Client: The target is a bacterial HIT domain-containing protein: MTEDCLFCRIVAGSVPARVAHETDTVLAFHDINPQAPTHVLVIPKAHHRAVGDLDPVTAGAVLQAAHHVAKAEGLADDGYRLVFNTGRDGGQTVFHVHCHVLGGRSMTWPPG

The starting antibody Fv, numbered sequentially along each chain, is: VH: QVQLVQSGGGVVQPGRSLKLSCLASGYNFDEFFMNWVKQRPGRGLEWIGRILPGNDFIHYNQDFKDRFTISRDKSKNTLYLQMNSLRPEDTAVYYCARSLYYSLGDWGQGTLVTVSS VL: DIQMTQSPSTLSASVGDRVTITCKASENVEFLLSWYQQKPGKAPKLLIYGITYLQTGVPSRFSGSGSGTDFTLTISSLQPDDFATYYCGQNYGLTLTFGQGTKVEVK

In silico complex, binder last:
Amino acid sequence: MTEDCLFCRIVAGSVPARVAHETDTVLAFHDINPQAPTHVLVIPKAHHRAVGDLDPVTAGAVLQAAHHVAKAEGLADDGYRLVFNTGRDGGQTVFHVHCHVLGGRSMTWPPG
Amino acid sequence: QVQLVQSGGGVVQPGRSLKLSCLASGYNFDEFFMNWVKQRPGRGLEWIGRILPGNDFIHYNQDFKDRFTISRDKSKNTLYLQMNSLRPEDTAVYYCARSLYYSLGDWGQGTLVTVSS
Amino acid sequence: DIQMTQSPSTLSASVGDRVTITCKASENVEFLLSWYQQKPGKAPKLLIYGITYLQTGVPSRFSGSGSGTDFTLTISSLQPDDFATYYCGQNYGLTLTFGQGTKVEVK
């Protein structure tokens, strides 16, 4: 666990978050500044900086949990968007990998 | 240990400009929002804005965005505050601070700026 | 912007007193509420983040409580080192804002 990492602290319970879903290896919690009626962050509990650093098992677990969250939030029929912001041009602001689950409104194109 | 060492203050006349510096060490400079905070003599704290040095993502307090610019030099681990068109009410101590856990967790020692004729 | 209002502005207390400072936000700030201590001539120091969590090195006599819009900083038994000005701050809004400060001084 990286001591100064915000998301590691959320996993450890030393920074508060509103949890949406949890497994042995994944935590999902609501974004404090939501950009859609549903905005949940899905993270591996282990610290990895970006999506390219994930092994296939961890990447799969994150995606499965993201789908589970979308379904639990009632987004399965109308649809949702999953986003990994990576690096500078991707707008990554926390360097612990996270999948954004966005839904509850029309998700426009282009995405950015 | 995290250290934020500030410089660049002084006495200036109204209408002039000044650039403040904040040298950071002891952590990954690119990965944490860095903030500027103003404190007028005998007054409270007023947030100016913040920048994420890794990607130039900047947020400003609306009251400051027309005259103050936040920037950084990643190669020097240095945060900057450019202050233009200075007024007497800009006389204050200016702090840099690192965001930690939604809060301002580490602070520089402060830099006094005095704007007087 | 979210306005933060502290009470009282000034508080006189003696060593050993239980001290309570309140902070009211103009709208819900969730758990994004912090407390800072500042001594004359020094930078502010983070005491508490996330309403209740003590920053490393902060004595256990400091505690935070509250939710939503109403928050309290408590010093269970005031020590000589605790005479200072205290600020609450919120980071939920677009602009980070602070209360006006509460000066705790010798009675």

Consultant: All structures and outcomes here are computed predictions, untested by experiment.

Client: The first step combines heavy F32N, L52F and Y101Q with light F31W. Heavy F32 touches target D4, heavy L52 target T93, and light F31 target P16 and I32. Heavy Y101 meets target V15 and hydrogen-bonds to target R9 and the E3 backbone. Is my colleague right to expect poorer binding?

Consultant: Yes, predicted binding is far poorer, with no reliable pose to show why. The starting design stays the reference.

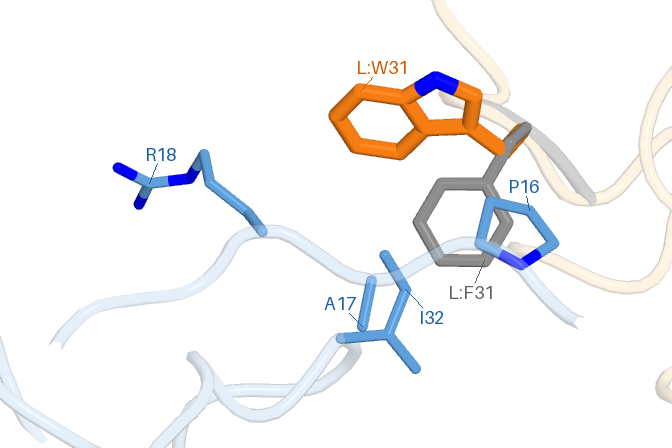
Light F31W overlaid on the reference pose near target P16 and I32, with the old side chain gray, the new orange and the target's residues blue. Only one of the repeated predictions is pictured each time, with dashes for its possible hydrogen bonds; some don't hold up in repeat predictions, and the text doesn't count them.

Client: Heavy R98 forms a salt bridge with target D4, and light L32 touches target I32. Which binds more tightly, heavy R98Y with light L32V, or the reference?

Consultant: The reference, by a wide predicted margin. The variant cannot be placed with confidence; losing the charge pair may contribute.

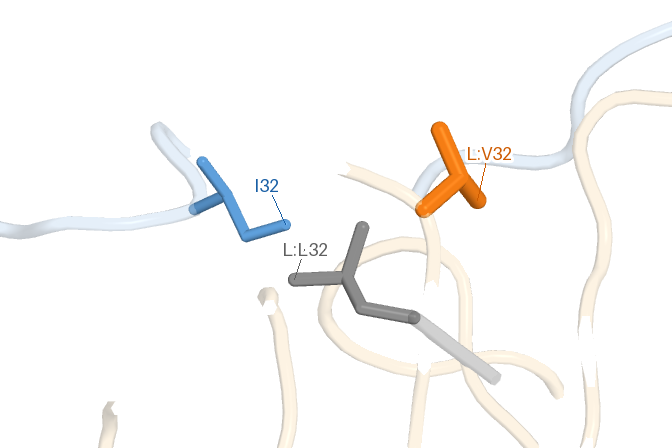
Light L32V beside target I32.

Client: Next come heavy Y101F and light G50A and Y53F. Heavy Y101 has those hydrogen bonds, light G50 grazes target P16, and light Y53 lies against target S14 and P16. Is binding up, down or flat?

Consultant: Sharply up in the prediction, making this the reference. Heavy F101 trades the hydrogen bonds for packing against target D4, L6, R9 and V15. Light A50 rests on target P16, and light F53 adds target V15. This patch seems to suit nonpolar groups, though no mutation earns the credit alone.

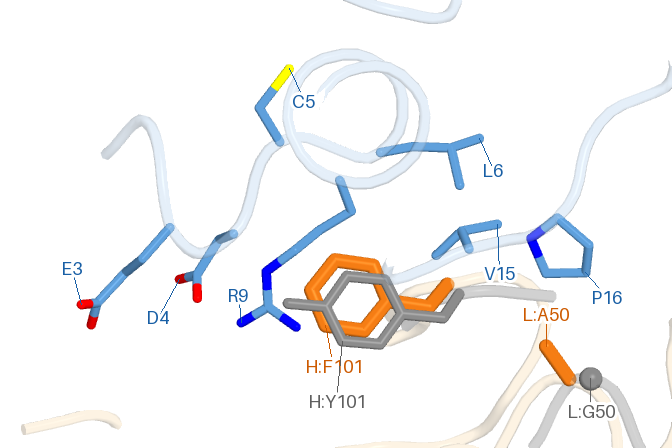
Heavy Y101F and light G50A among target D4, L6, R9, V15 and P16.

Client: Are heavy F32S and light F31V and F53W likely to make it stickier? The old rings meet target D4, target P16 and I32, and target S14 through P16, respectively.

Consultant: No, it is predicted to be far less sticky. No dependable pose emerges, so I cannot separate the two lost rings from the enlarged one.

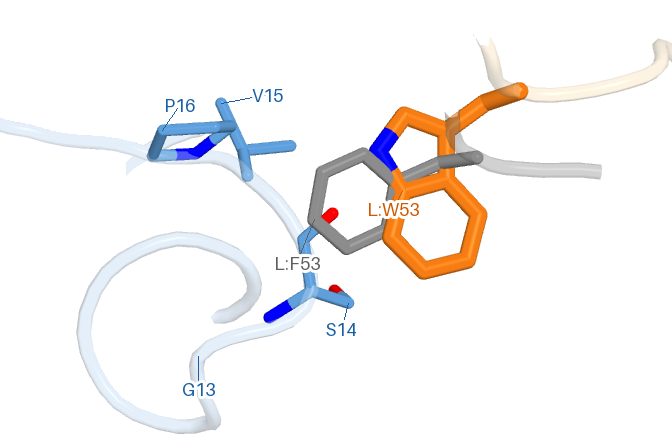
Light F53W beside target S14, V15 and P16.

Client: Heavy G54 skims target R88, while light F31, A50 and F53 surround target P16. Say what heavy G54D with light F31Y, A50I and F53L does to the interaction.

Consultant: It loosens the modelled interaction. Heavy D54 gains a salt bridge to target R49, light Y31 bonds to the target P16 backbone, and light I50 reaches target V15. But light L53 loses target S14 and P16, heavy F101 and Y102 lose target V15, and light Y49 loses its bond to target S14. The bulkier isoleucine may crowd its neighbors.

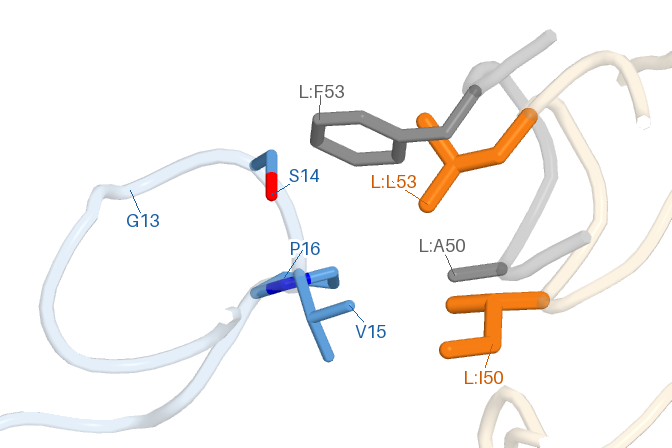
Light F53L and A50I near target S14, V15 and P16.

Client: Heavy N55 touches target R88 and hydrogen-bonds to the target Q92 backbone; light F31 meets target P16 and I32. What are heavy N55L and light F31Y likely to do to binding?

Consultant: Diminish it, by prediction. Light Y31 again bonds to target P16, and heavy L55 meets target R88 and G91. Losing the bond to target Q92, along with heavy F57's contact with target G91, may outweigh that.

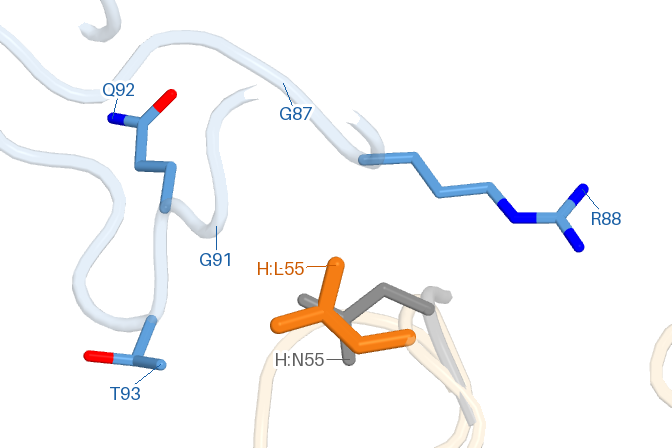
Heavy N55L near target R88, G91 and Q92.

Client: Take heavy E31I, G54Y and N55W with light F53T. Heavy E31 pairs with target R49 and touches target F95, heavy G54 and N55 adjoin target R88, and light F53 covers target S14 through P16. Is binding poorer, as my colleague thinks?

Consultant: No, predicted binding is comparable, so the reference stays. The salt bridge goes, but heavy Y54 meets target G87 and F95, while heavy W55 and light T53 bond to the backbone at target Q92 and S14, respectively. Gains and losses probably cancel.

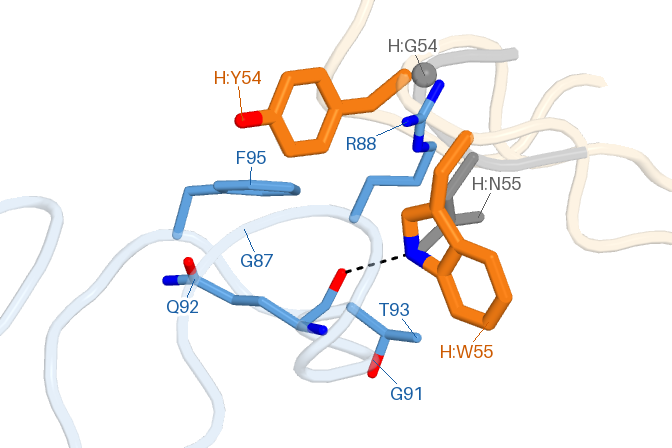
Heavy N55W and G54Y near target G87, R88, Q92 and F95.

Client: Heavy F32G and light F31L remove the rings against target D4 and against target P16 and I32. Does the variant or the reference bind more tightly?

Consultant: The reference is predicted to, by far. The variant has no trustworthy pose; perhaps the smaller residues cannot replace those broad surfaces.

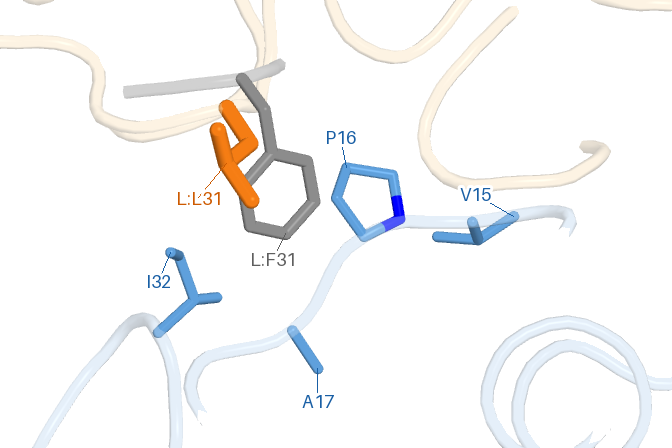
Light F31L near target P16 and I32.

Client: Heavy F57 contacts target G91 and T93, heavy L100 target D4, and light Y92 target I32. Up, down or flat after heavy F57P and L100G with light Y92F?

Consultant: Steeply down in the prediction, with the placement uncertain. Proline restricts a backbone and glycine frees it, so the loops might change shape.

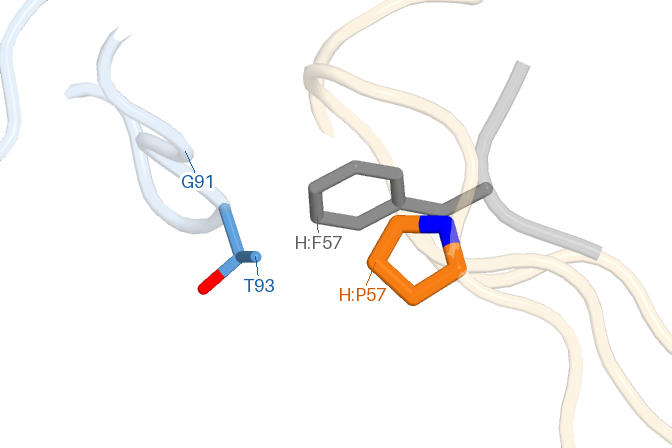
Heavy F57P beside target G91 and T93.

Client: Would heavy E31Y and N55E with light E30W and F53H make it stickier? In that order, the old residues engage target R49 and F95, R88 and Q92, I32, and S14 through P16.

Consultant: No, the expectation is far less sticky. Without a credible pose, contacts cannot explain it.

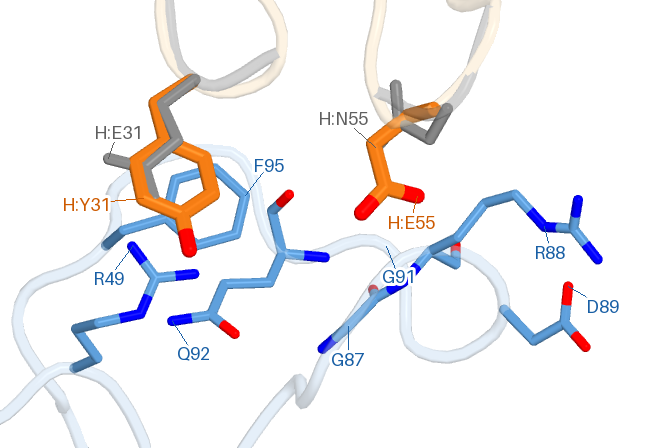
Heavy N55E and E31Y overlaid on the reference pose near target R49, R88 and F95.

Client: Heavy F32 leans on target D4, and heavy G54 just reaches target R88. Say what heavy F32P with G54K does.

Consultant: It greatly loosens the predicted interaction and leaves the pose unresolved. Proline could distort the loop, and lysine could be repelled by nearby target arginines.

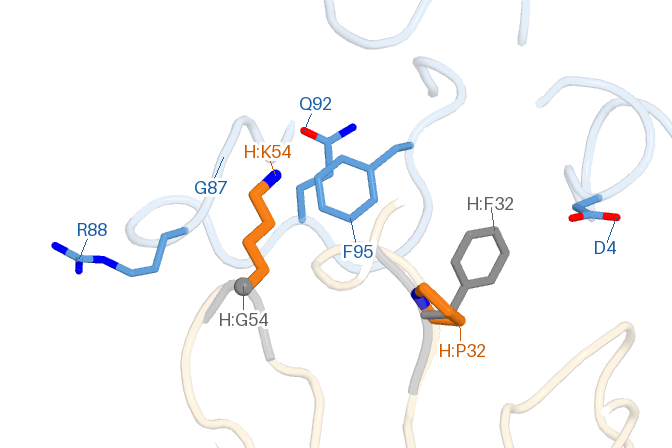
Heavy F32P and G54K overlaid on the reference pose near target D4, R88 and F95.

Client: Heavy L52 touches target T93, and light F31 target P16 and I32. What is heavy L52F with light F31Y likely to do?

Consultant: Enhance predicted binding, and both enter the reference. Heavy F52 adds target F95, while light Y31 keeps its packing and bonds to the target P16 backbone. Heavy Y102 gains target I32, though heavy N55 loses its hydrogen bond. Aromatic packing and the new hydroxyl plausibly help, but each mutation also appears in weaker combinations.

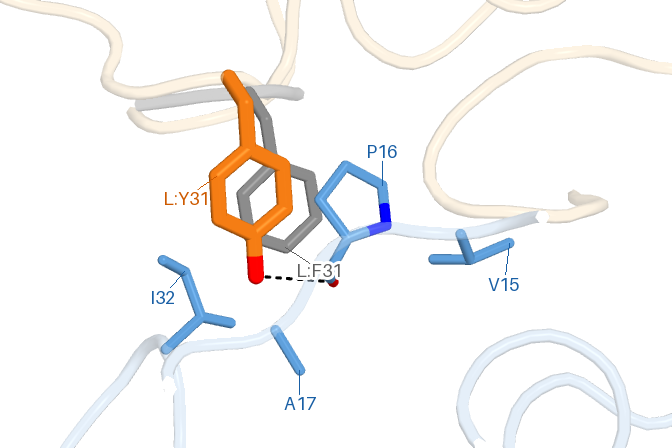
Light F31Y beside target P16 and I32.

Client: Heavy G54 and N55 now only brush the target loop around R88, and light L32 touches target I32. My colleague expects poorer binding from heavy G54F and N55L with light L32T. Do you?

Consultant: No, computed binding is comparable, and the reference stands. Heavy F54 meets target G87, R88 and F95, and heavy L55 target R88 and G91. Possibly offsetting that, light T32 scarcely reaches target I32 and heavy F57 leaves target T93.

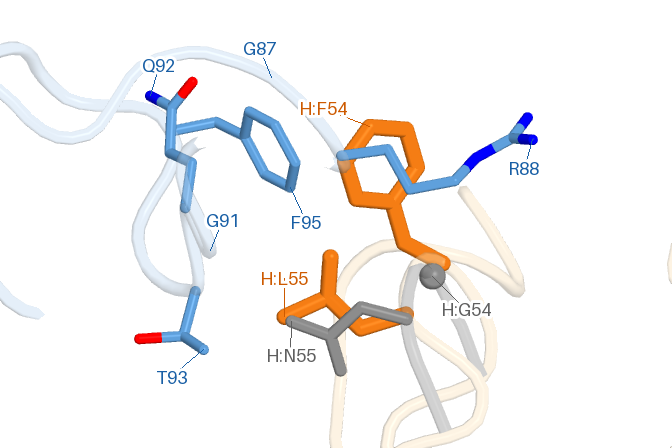
Heavy N55L and G54F near target G87, R88, G91 and F95.

Client: Heavy R98 pairs with target D4, while light L32 and Y92 flank target I32. Compare heavy R98M plus light L32Y and Y92R with the reference: which is tighter?

Consultant: The reference is predicted to be much tighter. The variant finds no convincing pose. The lost charge pair is again a suspect, as are bulk and charge beside target I32.

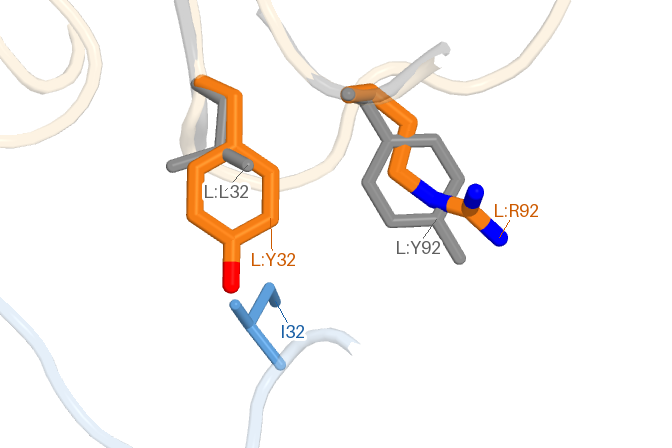
Light L32Y and Y92R overlaid on the reference pose beside target I32.

Client: Now heavy G54F and N55L come with light Y49F and A50T. The old heavy residues graze target R88, light Y49 hydrogen-bonds to target R9 and the S14 backbone, and light A50 touches target P16. Up, down or flat?

Consultant: Up, as modelled, and all four join the reference. Heavy F54 and L55 again cover target G87, R88, G91 and F95. Light T50 keeps target P16, while light F49 loses the hydrogen bonds. The heavy pair is flat alongside light L32T, so either keeping that leucine lets its packing pay off, or the new light mutations help in ways the contacts don't show.

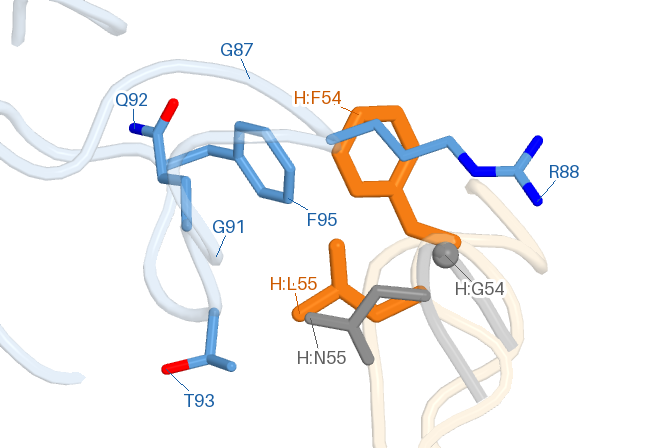
Heavy N55L and G54F beside target G87, R88, G91 and F95.

Client: Is it stickier with heavy E31I, F57A and R98Y plus light Y31L? Heavy E31 and R98 pair with target R49 and D4, heavy F57 has no lasting contact, and light Y31 holds target P16 and I32.

Consultant: No, far less sticky by prediction, with no reliable placement. Removing both salt bridges and a hydrogen-bonding ring may be too costly.

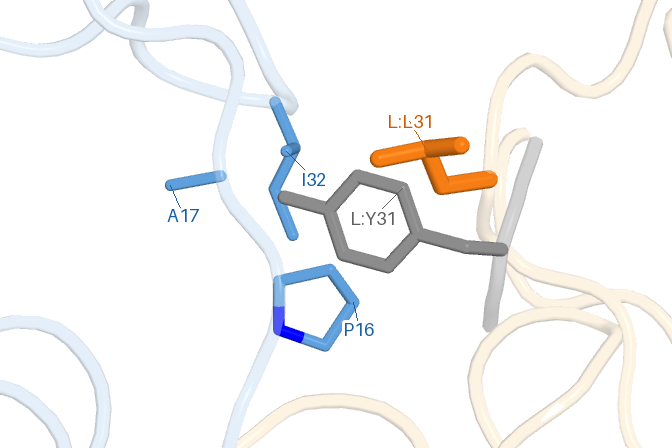
Light Y31L near target P16, A17 and I32.

Client: Heavy F101 sits against target D4, L6, R9 and V15. Light Y31 bonds to target P16 and shares target I32 with light L32. Say what heavy F101I with light Y31F and L32S does.

Consultant: It loosens the computed interaction severely. Heavy I101 loses target D4, light F31 loses the bond and swaps target I32 for A17, and light S32 hardly reaches target I32. Uncovering that isoleucine probably contributes.

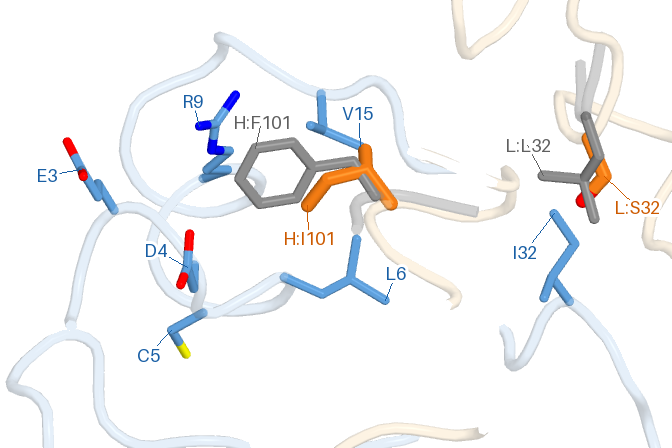
Heavy F101I and light L32S among target D4, L6, R9, V15 and I32.

Client: Heavy F52 touches target T93 and F95, light F53 target S14 and P16, and light Y92 target I32. What is heavy F52K with light F53T and Y92L likely to do?

Consultant: Greatly diminish predicted binding. Heavy K52 and light T53 bond to the backbone at target T93 and S14, but the three rings' packing against target F95, P16 and I32 disappears. The new bonds apparently cannot replace it.

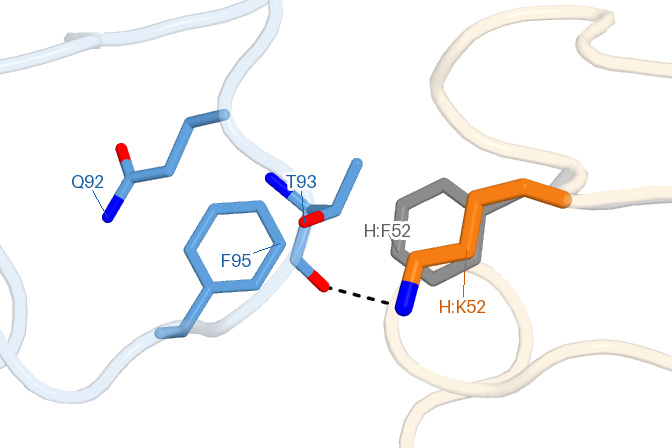
Heavy F52K near target Q92, T93 and F95.

Client: Which design comes out best?

Consultant: The one carrying heavy L52F, G54F, N55L and Y101F with light F31Y, Y49F, G50T and Y53F, predicted to bind far better than the start: VH: QVQLVQSGGGVVQPGRSLKLSCLASGYNFDEFFMNWVKQRPGRGLEWIGRIFPFLDFIHYNQDFKDRFTISRDKSKNTLYLQMNSLRPEDTAVYYCARSLFYSLGDWGQGTLVTVSS VL: DIQMTQSPSTLSASVGDRVTITCKASENVEYLLSWYQQKPGKAPKLLIFTITFLQTGVPSRFSGSGSGTDFTLTISSLQPDDFATYYCGQNYGLTLTFGQGTKVEVK

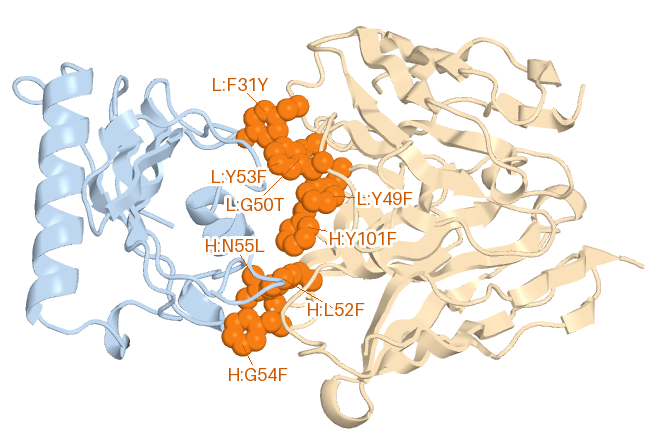
The final complex, with the target pale blue, the binder pale orange and side chains that differ from the start as orange spheres.

Client: What does this target want from a binder?

Consultant: The predictions favor broad nonpolar packing with a few polar anchors, though every step mixes mutations, so individual preferences are inferences. They favor heavy F101 against target L6, R9 and V15, and light F53 with a small residue at light 50 around target P16. Light Y31 bonds to the backbone there and joins light L32 and Y92 around target I32. Heavy F52, F54 and L55 cover the target loop from G87 to F95.

They also favor keeping heavy R98 and F32 at target D4. Heavy E31 pairs with target R49, though one combination loses that bridge and breaks even. Avoid stripping the rings from heavy 32 or light 31, neutralizing heavy 98, introducing loop prolines, or trading several packed rings for polar contacts: an added hydrogen bond or salt bridge does not ensure better predicted binding.